Side-chain edits in a minibinder against a peptide ABC transporter substrate-binding protein

The target is a peptide ABC transporter substrate-binding protein from Methyloversatilis, possibly a single domain of it.

Target sequence: MTTRIPEADWRRLSTLKPVALERLCNRILEELMLVAQSEDTSHERYLSIFKLIEDRDKQIALTFDGLSRSNALFKLTEMRRENLLTDQEFAEFSDETQRIVSRML

Starting binder: MTEAERIKARLKEEGLREIDAYIEAVEKEAETPEELAIVAYIKDEKTMFRIYMDFIAPEELPQLKQIYRYYVGASGSLQEELMRKAEKRRRAQ

In silico complex, binder last:
Amino acid sequence: MTTRIPEADWRRLSTLKPVALERLCNRILEELMLVAQSEDTSHERYLSIFKLIEDRDKQIALTFDGLSRSNALFKLTEMRRENLLTDQEFAEFSDETQRIVSRML
Amino acid sequence: MTEAERIKARLKEEGLREIDAYIEAVEKEAETPEELAIVAYIKDEKTMFRIYMDFIAPEELPQLKQIYRYYVGASGSLQEELMRKAEKRRRAQ
Repeated sequence: MTTRIPEADWRRLSTLKPVALERLCNRILEELMLVAQSEDTSHERYLSIFKLIEDRDKQIALTFDGLSRSNALFKLTEMRRENLLTDQEFAEFSDETQRIVSRML
Repeated sequence: MTEAERIKARLKEEGLREIDAYIEAVEKEAETPEELAIVAYIKDEKTMFRIYMDFIAPEELPQLKQIYRYYVGASGSLQEELMRKAEKRRRAQ
């Protein structure tokens, strides 16, 4: 994709990035709590937690690492797909940005 | 076809082939609603992989490689999870 995000949308995404990251991290911590409290053995729970952290670290990296104007639309699409932005927050982006992201989803 | 276009096509073809192999393997084993939900999830991952590979231009090779690595890896992890659940179920039977 070579489409550049409008500057106003870039500033909005930059503001929302830490909010979206906090939401994802909170969700991951909730997942970890459920695994830790499951009825599996302690060794199985430990191994599951380790795997979960490894997998979710890759999700964080995909969604948030290296955010730039050139990949902003892709990153925004991932944040939307993962339900890390509210409908109201997404509605604040320009109509063109909303259309591009919605078409990918 | 440029070299970048060839690399992108190769990544897309190889990624789809690997995810399809995971889907084939899990479809043979899945029985419970939970296991069937995992199969559906891998299929959703395949759909997103195809969409992103089509949308990202060939000159954005680092992004194409990141998409490949993530979606193929995530699908493989889901296949492993399903296989563990299926094995545990069979032992309990």

All structures and outcomes here come from computational prediction, not laboratory measurement.

Round 1. The starting binder is our first reference, the design to beat. Y52H replaces its helix 2 tyrosine, which rests against target Phe74, Thr77, Glu78 and Met104 and hydrogen-bonds to Glu78. Modeling suggests that the binder loses much of its affinity. No reliable complex emerges, perhaps because the smaller ring cannot cover this patch.

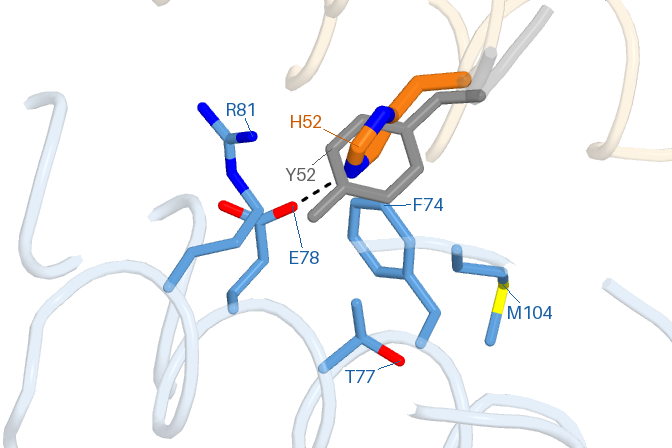
Y52H near target Phe74, Thr77, Glu78 and Met104, with the old side chain gray, the new one orange and target residues blue. Throughout, dashed lines are the polar contacts of just the one model drawn; the text goes by what most predictions agree on, which may be fewer bonds.

Round 2. Q66G removes a helix 3 side chain that touches target Leu62 and hydrogen-bonds to the backbone of target Ala61. The modeled complex is likely looser than with the reference. Glycine only grazes Leu62, and binder Met48 and Ser77 lose their respective contacts with target Leu105 and Lys51. Its flexibility may also weaken the helix.

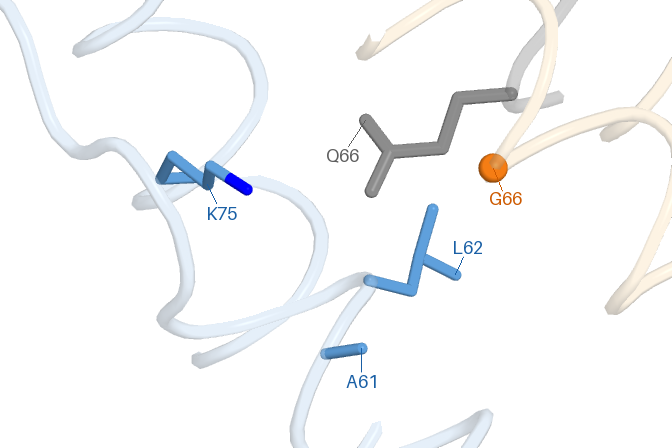
Q66G beside target Ala61, Leu62 and Lys75.

Round 3. I56Y changes a binder loop residue that leans on target Phe74. For this variant, the interface is predicted to bind far worse. The binder's placement becomes uncertain; a long aromatic side chain may not fit where isoleucine does.

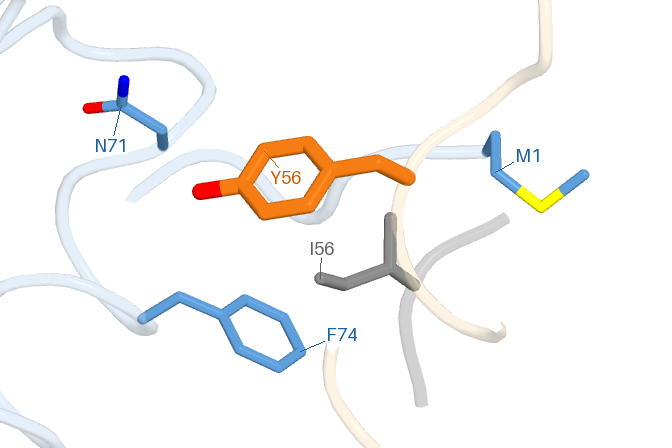
I56Y with target Met1, Asn71 and Phe74.

Round 4. F55Y alters a helix 2 ring touching target Met1 and Met104, while Q66L replaces the glutamine at target Ala61 and Leu62. If both edits are made, the binder is expected to bind about equally well. Tyr55 keeps the Met104 contact, and Leu66 trades a hydrogen bond for packing. New hydrogen bonds from binder Glu60 and Gln63 to target Ser70 and Lys75 may compensate.

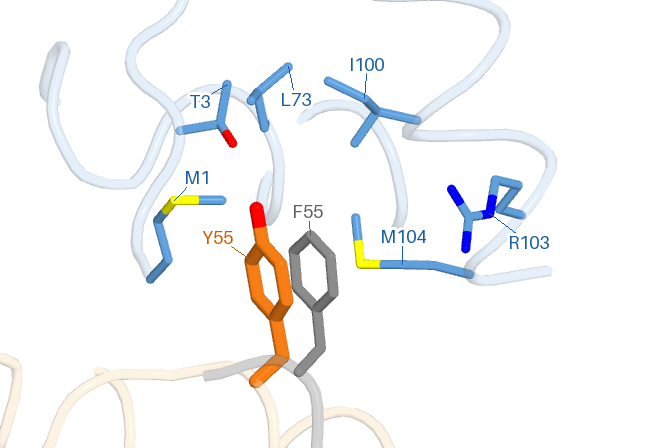
F55Y among target Met1, Leu73, Ile100 and Met104.

Round 5. Y52N puts a short amide in place of the binder ring spanning target Phe74, Thr77, Glu78 and Met104. The variant is predicted to show weaker binding than the reference. No dependable binding geometry results, suggesting that hydrogen-bonding ability alone cannot replace tyrosine.

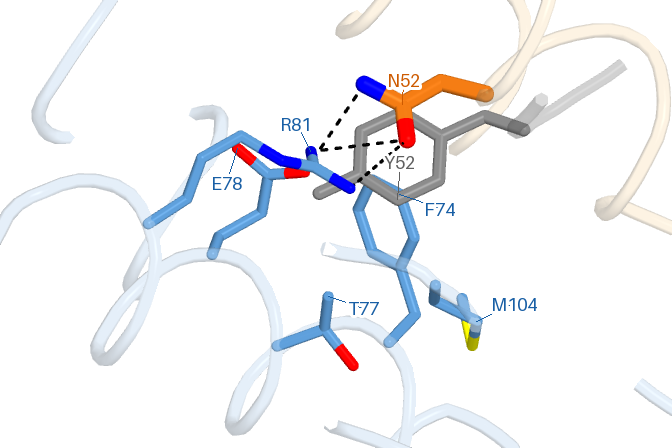
Y52N facing target Phe74, Thr77, Glu78 and Met104.

Round 6. Y70S and Y71L change neighbors on binder helix 3. Tyr70 lies along target Lys58, Gln59 and Leu62, while Tyr71 touches Leu62 and hydrogen-bonds to target Glu78. The pair seems to diminish predicted affinity sharply. The model cannot place the binder reliably. Lost aromatic surface is a plausible cause, but the edits' effects cannot be separated.

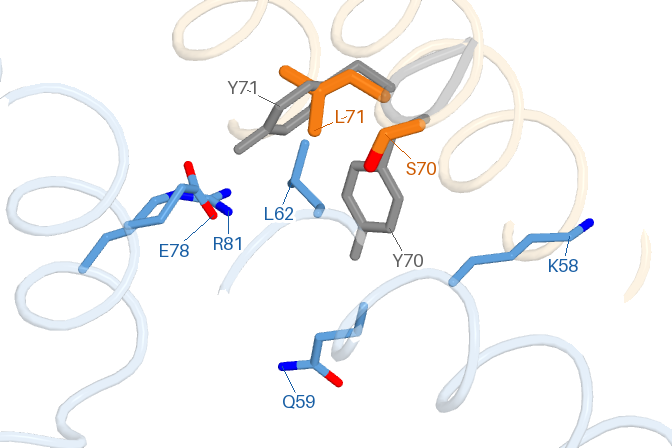
Y70S and Y71L laid onto the reference pose, near target Lys58, Gln59, Leu62 and Glu78.

Round 7. F55Y, at the ring touching target Met1 and Met104, comes with E59N, at a loop position with no lasting target contact. Modeling suggests that the binder retains its affinity. Tyr55 keeps both partners, adds target Ile100 and forms a backbone hydrogen bond with Met1. Binder Gln66 loses its bond to target Ala61, so gains and losses may cancel.

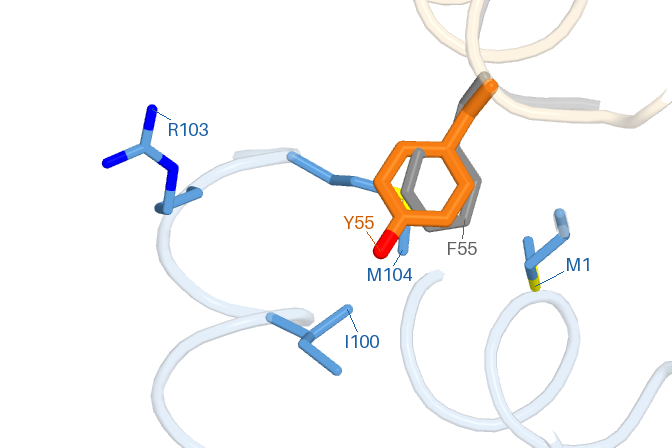
F55Y with target Met1, Ile100, Arg103 and Met104.

Round 8. A57L enlarges a loop residue touching target Met1, and Y71W enlarges the ring contacting target Leu62 and Glu78. The modeled complex is likely much looser than with the reference. No trustworthy arrangement appears; extra bulk at either site could be responsible.

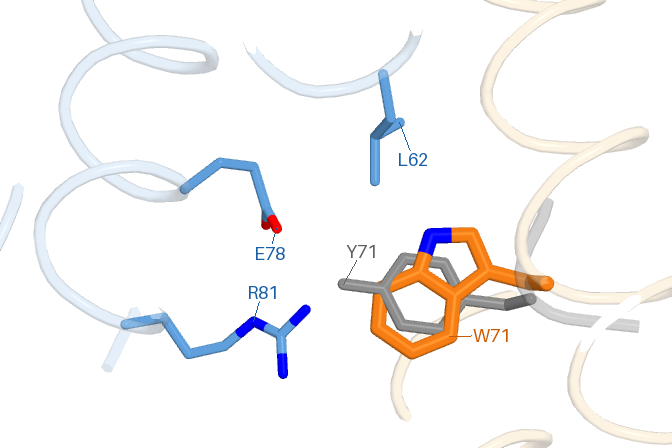
Y71W near target Leu62, Glu78 and Arg81.

Round 9. F55Y alone adds a hydroxyl to the binder ring against target Met1 and Met104. The interface is predicted to bind about the same. Tyr55 holds Met104 without Met1, suggesting that the Met1 contact is dispensable.

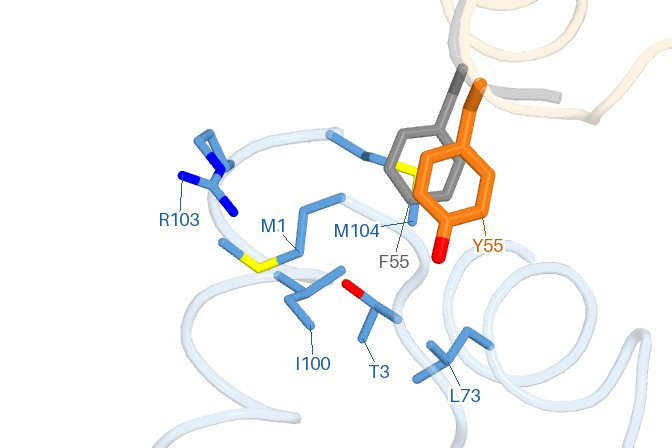
F55Y beside target Met1, Leu73, Ile100 and Met104.

Round 10. Y70R substitutes a positive side chain for the ring along target Lys58, Gln59 and Leu62. With this edit, the binder is expected to bind far worse. Its position is unresolved. Arginine may pack poorly here, and Lys58 may repel it.

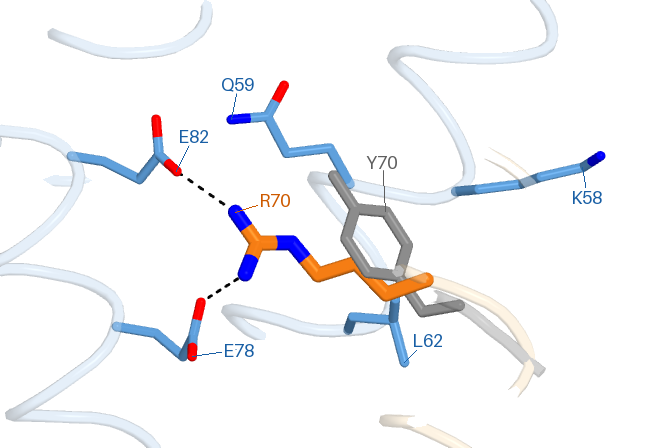
Y70R with target Lys58, Gln59 and Leu62.

Round 11. Y52L puts an aliphatic side chain where binder Tyr52 meets target Phe74, Thr77, Glu78 and Met104. The variant is predicted to show much weaker binding than the reference. No convincing complex forms. Hydrophobicity alone appears insufficient, and the site probably needs tyrosine's combination of reach, ring and hydroxyl.

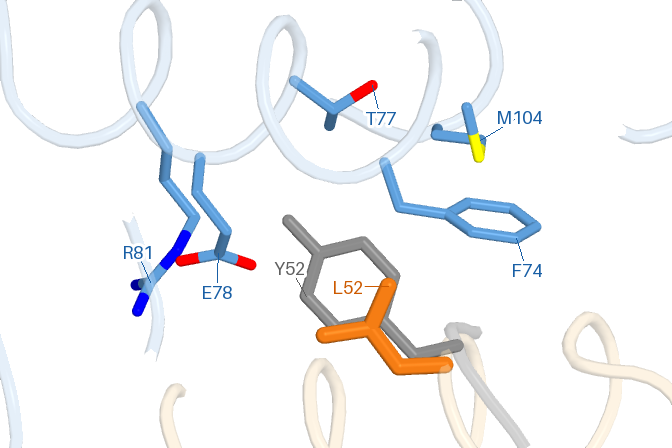
Y52L among target Phe74, Thr77, Glu78 and Met104.

Round 12. T47R lengthens a helix 2 residue that makes no consistent target contact. The edit seems to enhance modeled affinity and is carried into the new reference. Arg47 hydrogen-bonds to the backbone of target Leu105, and binder Asp44 gains a salt bridge with target Arg81. Arginine's length probably lets it reach the end of the target chain.

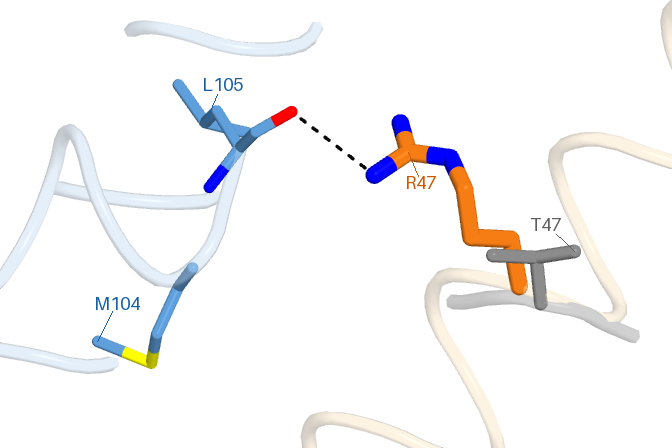
T47R near target Met104 and Leu105.

Round 13. Y70F removes the hydroxyl from the binder ring along target Lys58, Gln59 and Leu62. Modeling suggests that the binder loses affinity. Phenylalanine touches the same residues, so the hydroxyl appears to matter, although the contacts do not explain why.

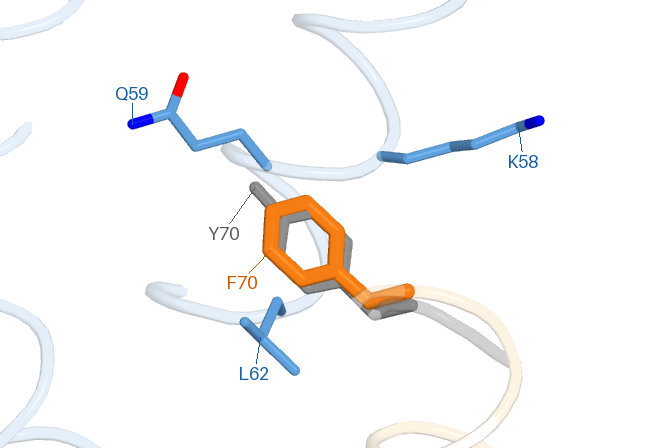
Y70F against target Lys58, Gln59 and Leu62.

Round 14. E45R reverses the charge of a helix 2 residue that forms a salt bridge with target Arg81. The complex is predicted to be looser than with the reference. Arg45 pairs with target Glu82, but it and binder Arg47 now sit near Arg81, and binder Met48 and Tyr52 lose some packing. Repulsion and lost packing probably outweigh the new bridge.

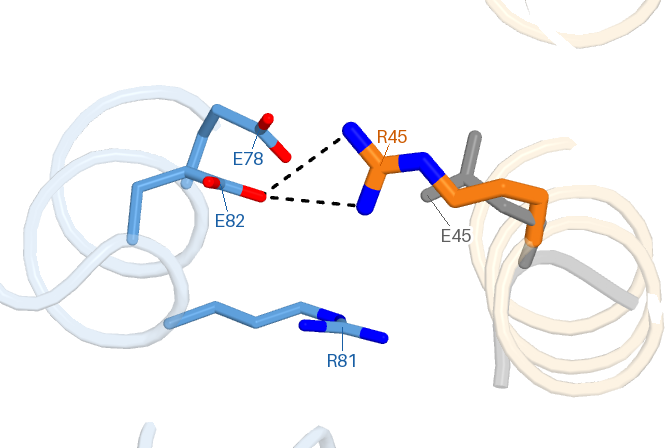
E45R with target Glu78, Arg81 and Glu82.

Round 15. Q63T shortens a helix 3 residue that only brushes target Asn71 and Phe74. If this edit is made, the binder is expected to bind better, and the edit joins T47R in the reference. Thr63 hydrogen-bonds to Asn71 and nestles against Phe74, which binder Ile56 also engages. A compact hydroxyl-bearing residue may let the surfaces fit more closely.

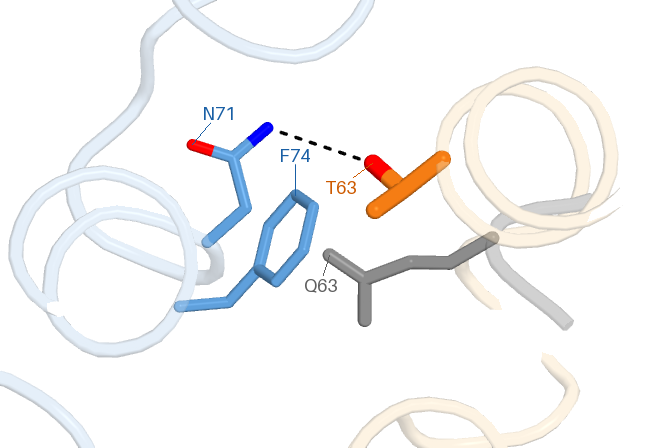
Q63T beside target Asn71 and Phe74.

Round 16. Y41K replaces a helix 2 ring in marginal contact with target Arg81. Binding is expected to be on par with the reference, which stays unchanged. Lys41 finds no regular partner, suggesting a peripheral position.

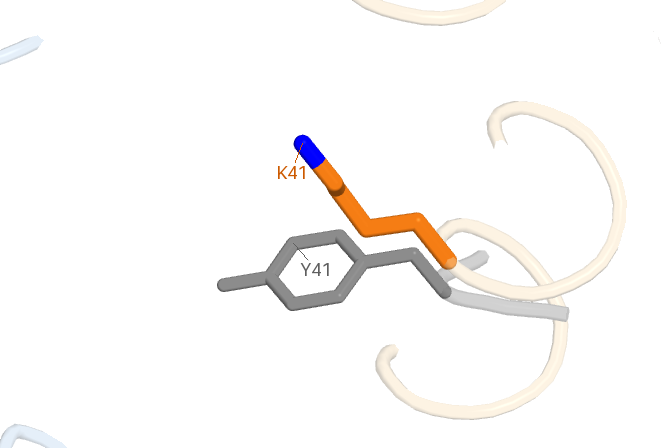
Y41K, with no target residue close enough to draw.

Round 17. On helix 3, T63S trims the residue contacting target Asn71 and Phe74, while A74I enlarges one with no persistent partner. Together they seem to enhance predicted affinity, and both are kept. Ser63 retains the Asn71 hydrogen bond but leaves Phe74, and binder Ile74 rests on target Asp55. That added packing may help, but neither edit is tested alone.

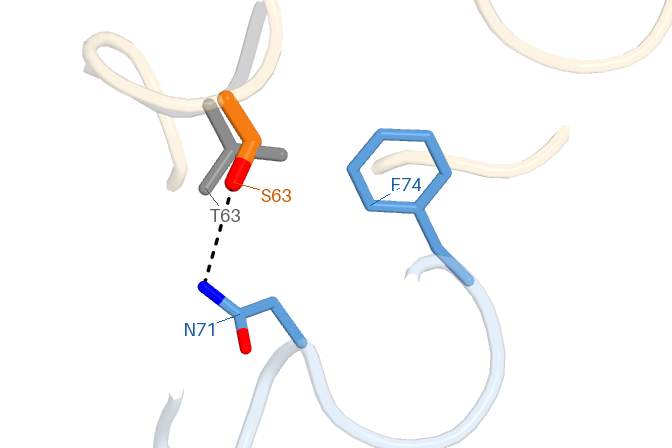
T63S near target Asn71 and Phe74.

The best design overall carries T47R, Q63S and A74I, and is predicted to bind far better than the start.

Final binder: MTEAERIKARLKEEGLREIDAYIEAVEKEAETPEELAIVAYIKDEKRMFRIYMDFIAPEELPSLKQIYRYYVGISGSLQEELMRKAEKRRRAQ

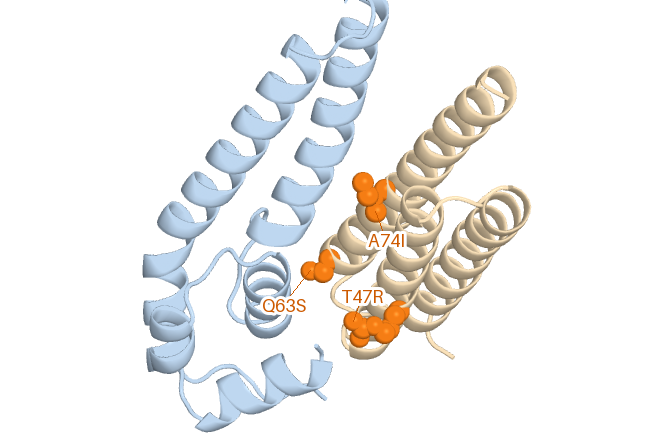
The final complex, with the target pale blue, the binder pale orange and side chains that differ from the start as orange spheres.

For this target, the predictions favor an interface built around tyrosines. Binder Tyr52 covers target Phe74 and Thr77 and hydrogen-bonds to Glu78, while binder Tyr70 lies along target Lys58, Gln59 and Leu62. Every replacement tried at either position fares worse. Binder Tyr71 also looks worth keeping, though it is changed only in paired edits. Nearby, binder position 56 favors isoleucine over tyrosine, and position 55 accepts phenylalanine or tyrosine against target Met104.

Around this core, the predictions favor acidic binder residues at 44 and 45 facing target Arg81, and a small hydroxyl side chain at 63 for target Asn71. Arginine is favored at 47, although its bond to target Leu105 is not among the final complex's steady contacts. Isoleucine at 74 is supported together with Ser63. Position 66 suits glutamine and tolerates leucine alongside F55Y. The models argue against glycine at 66, positive charge at 45 or 70, and shrinking the central tyrosines.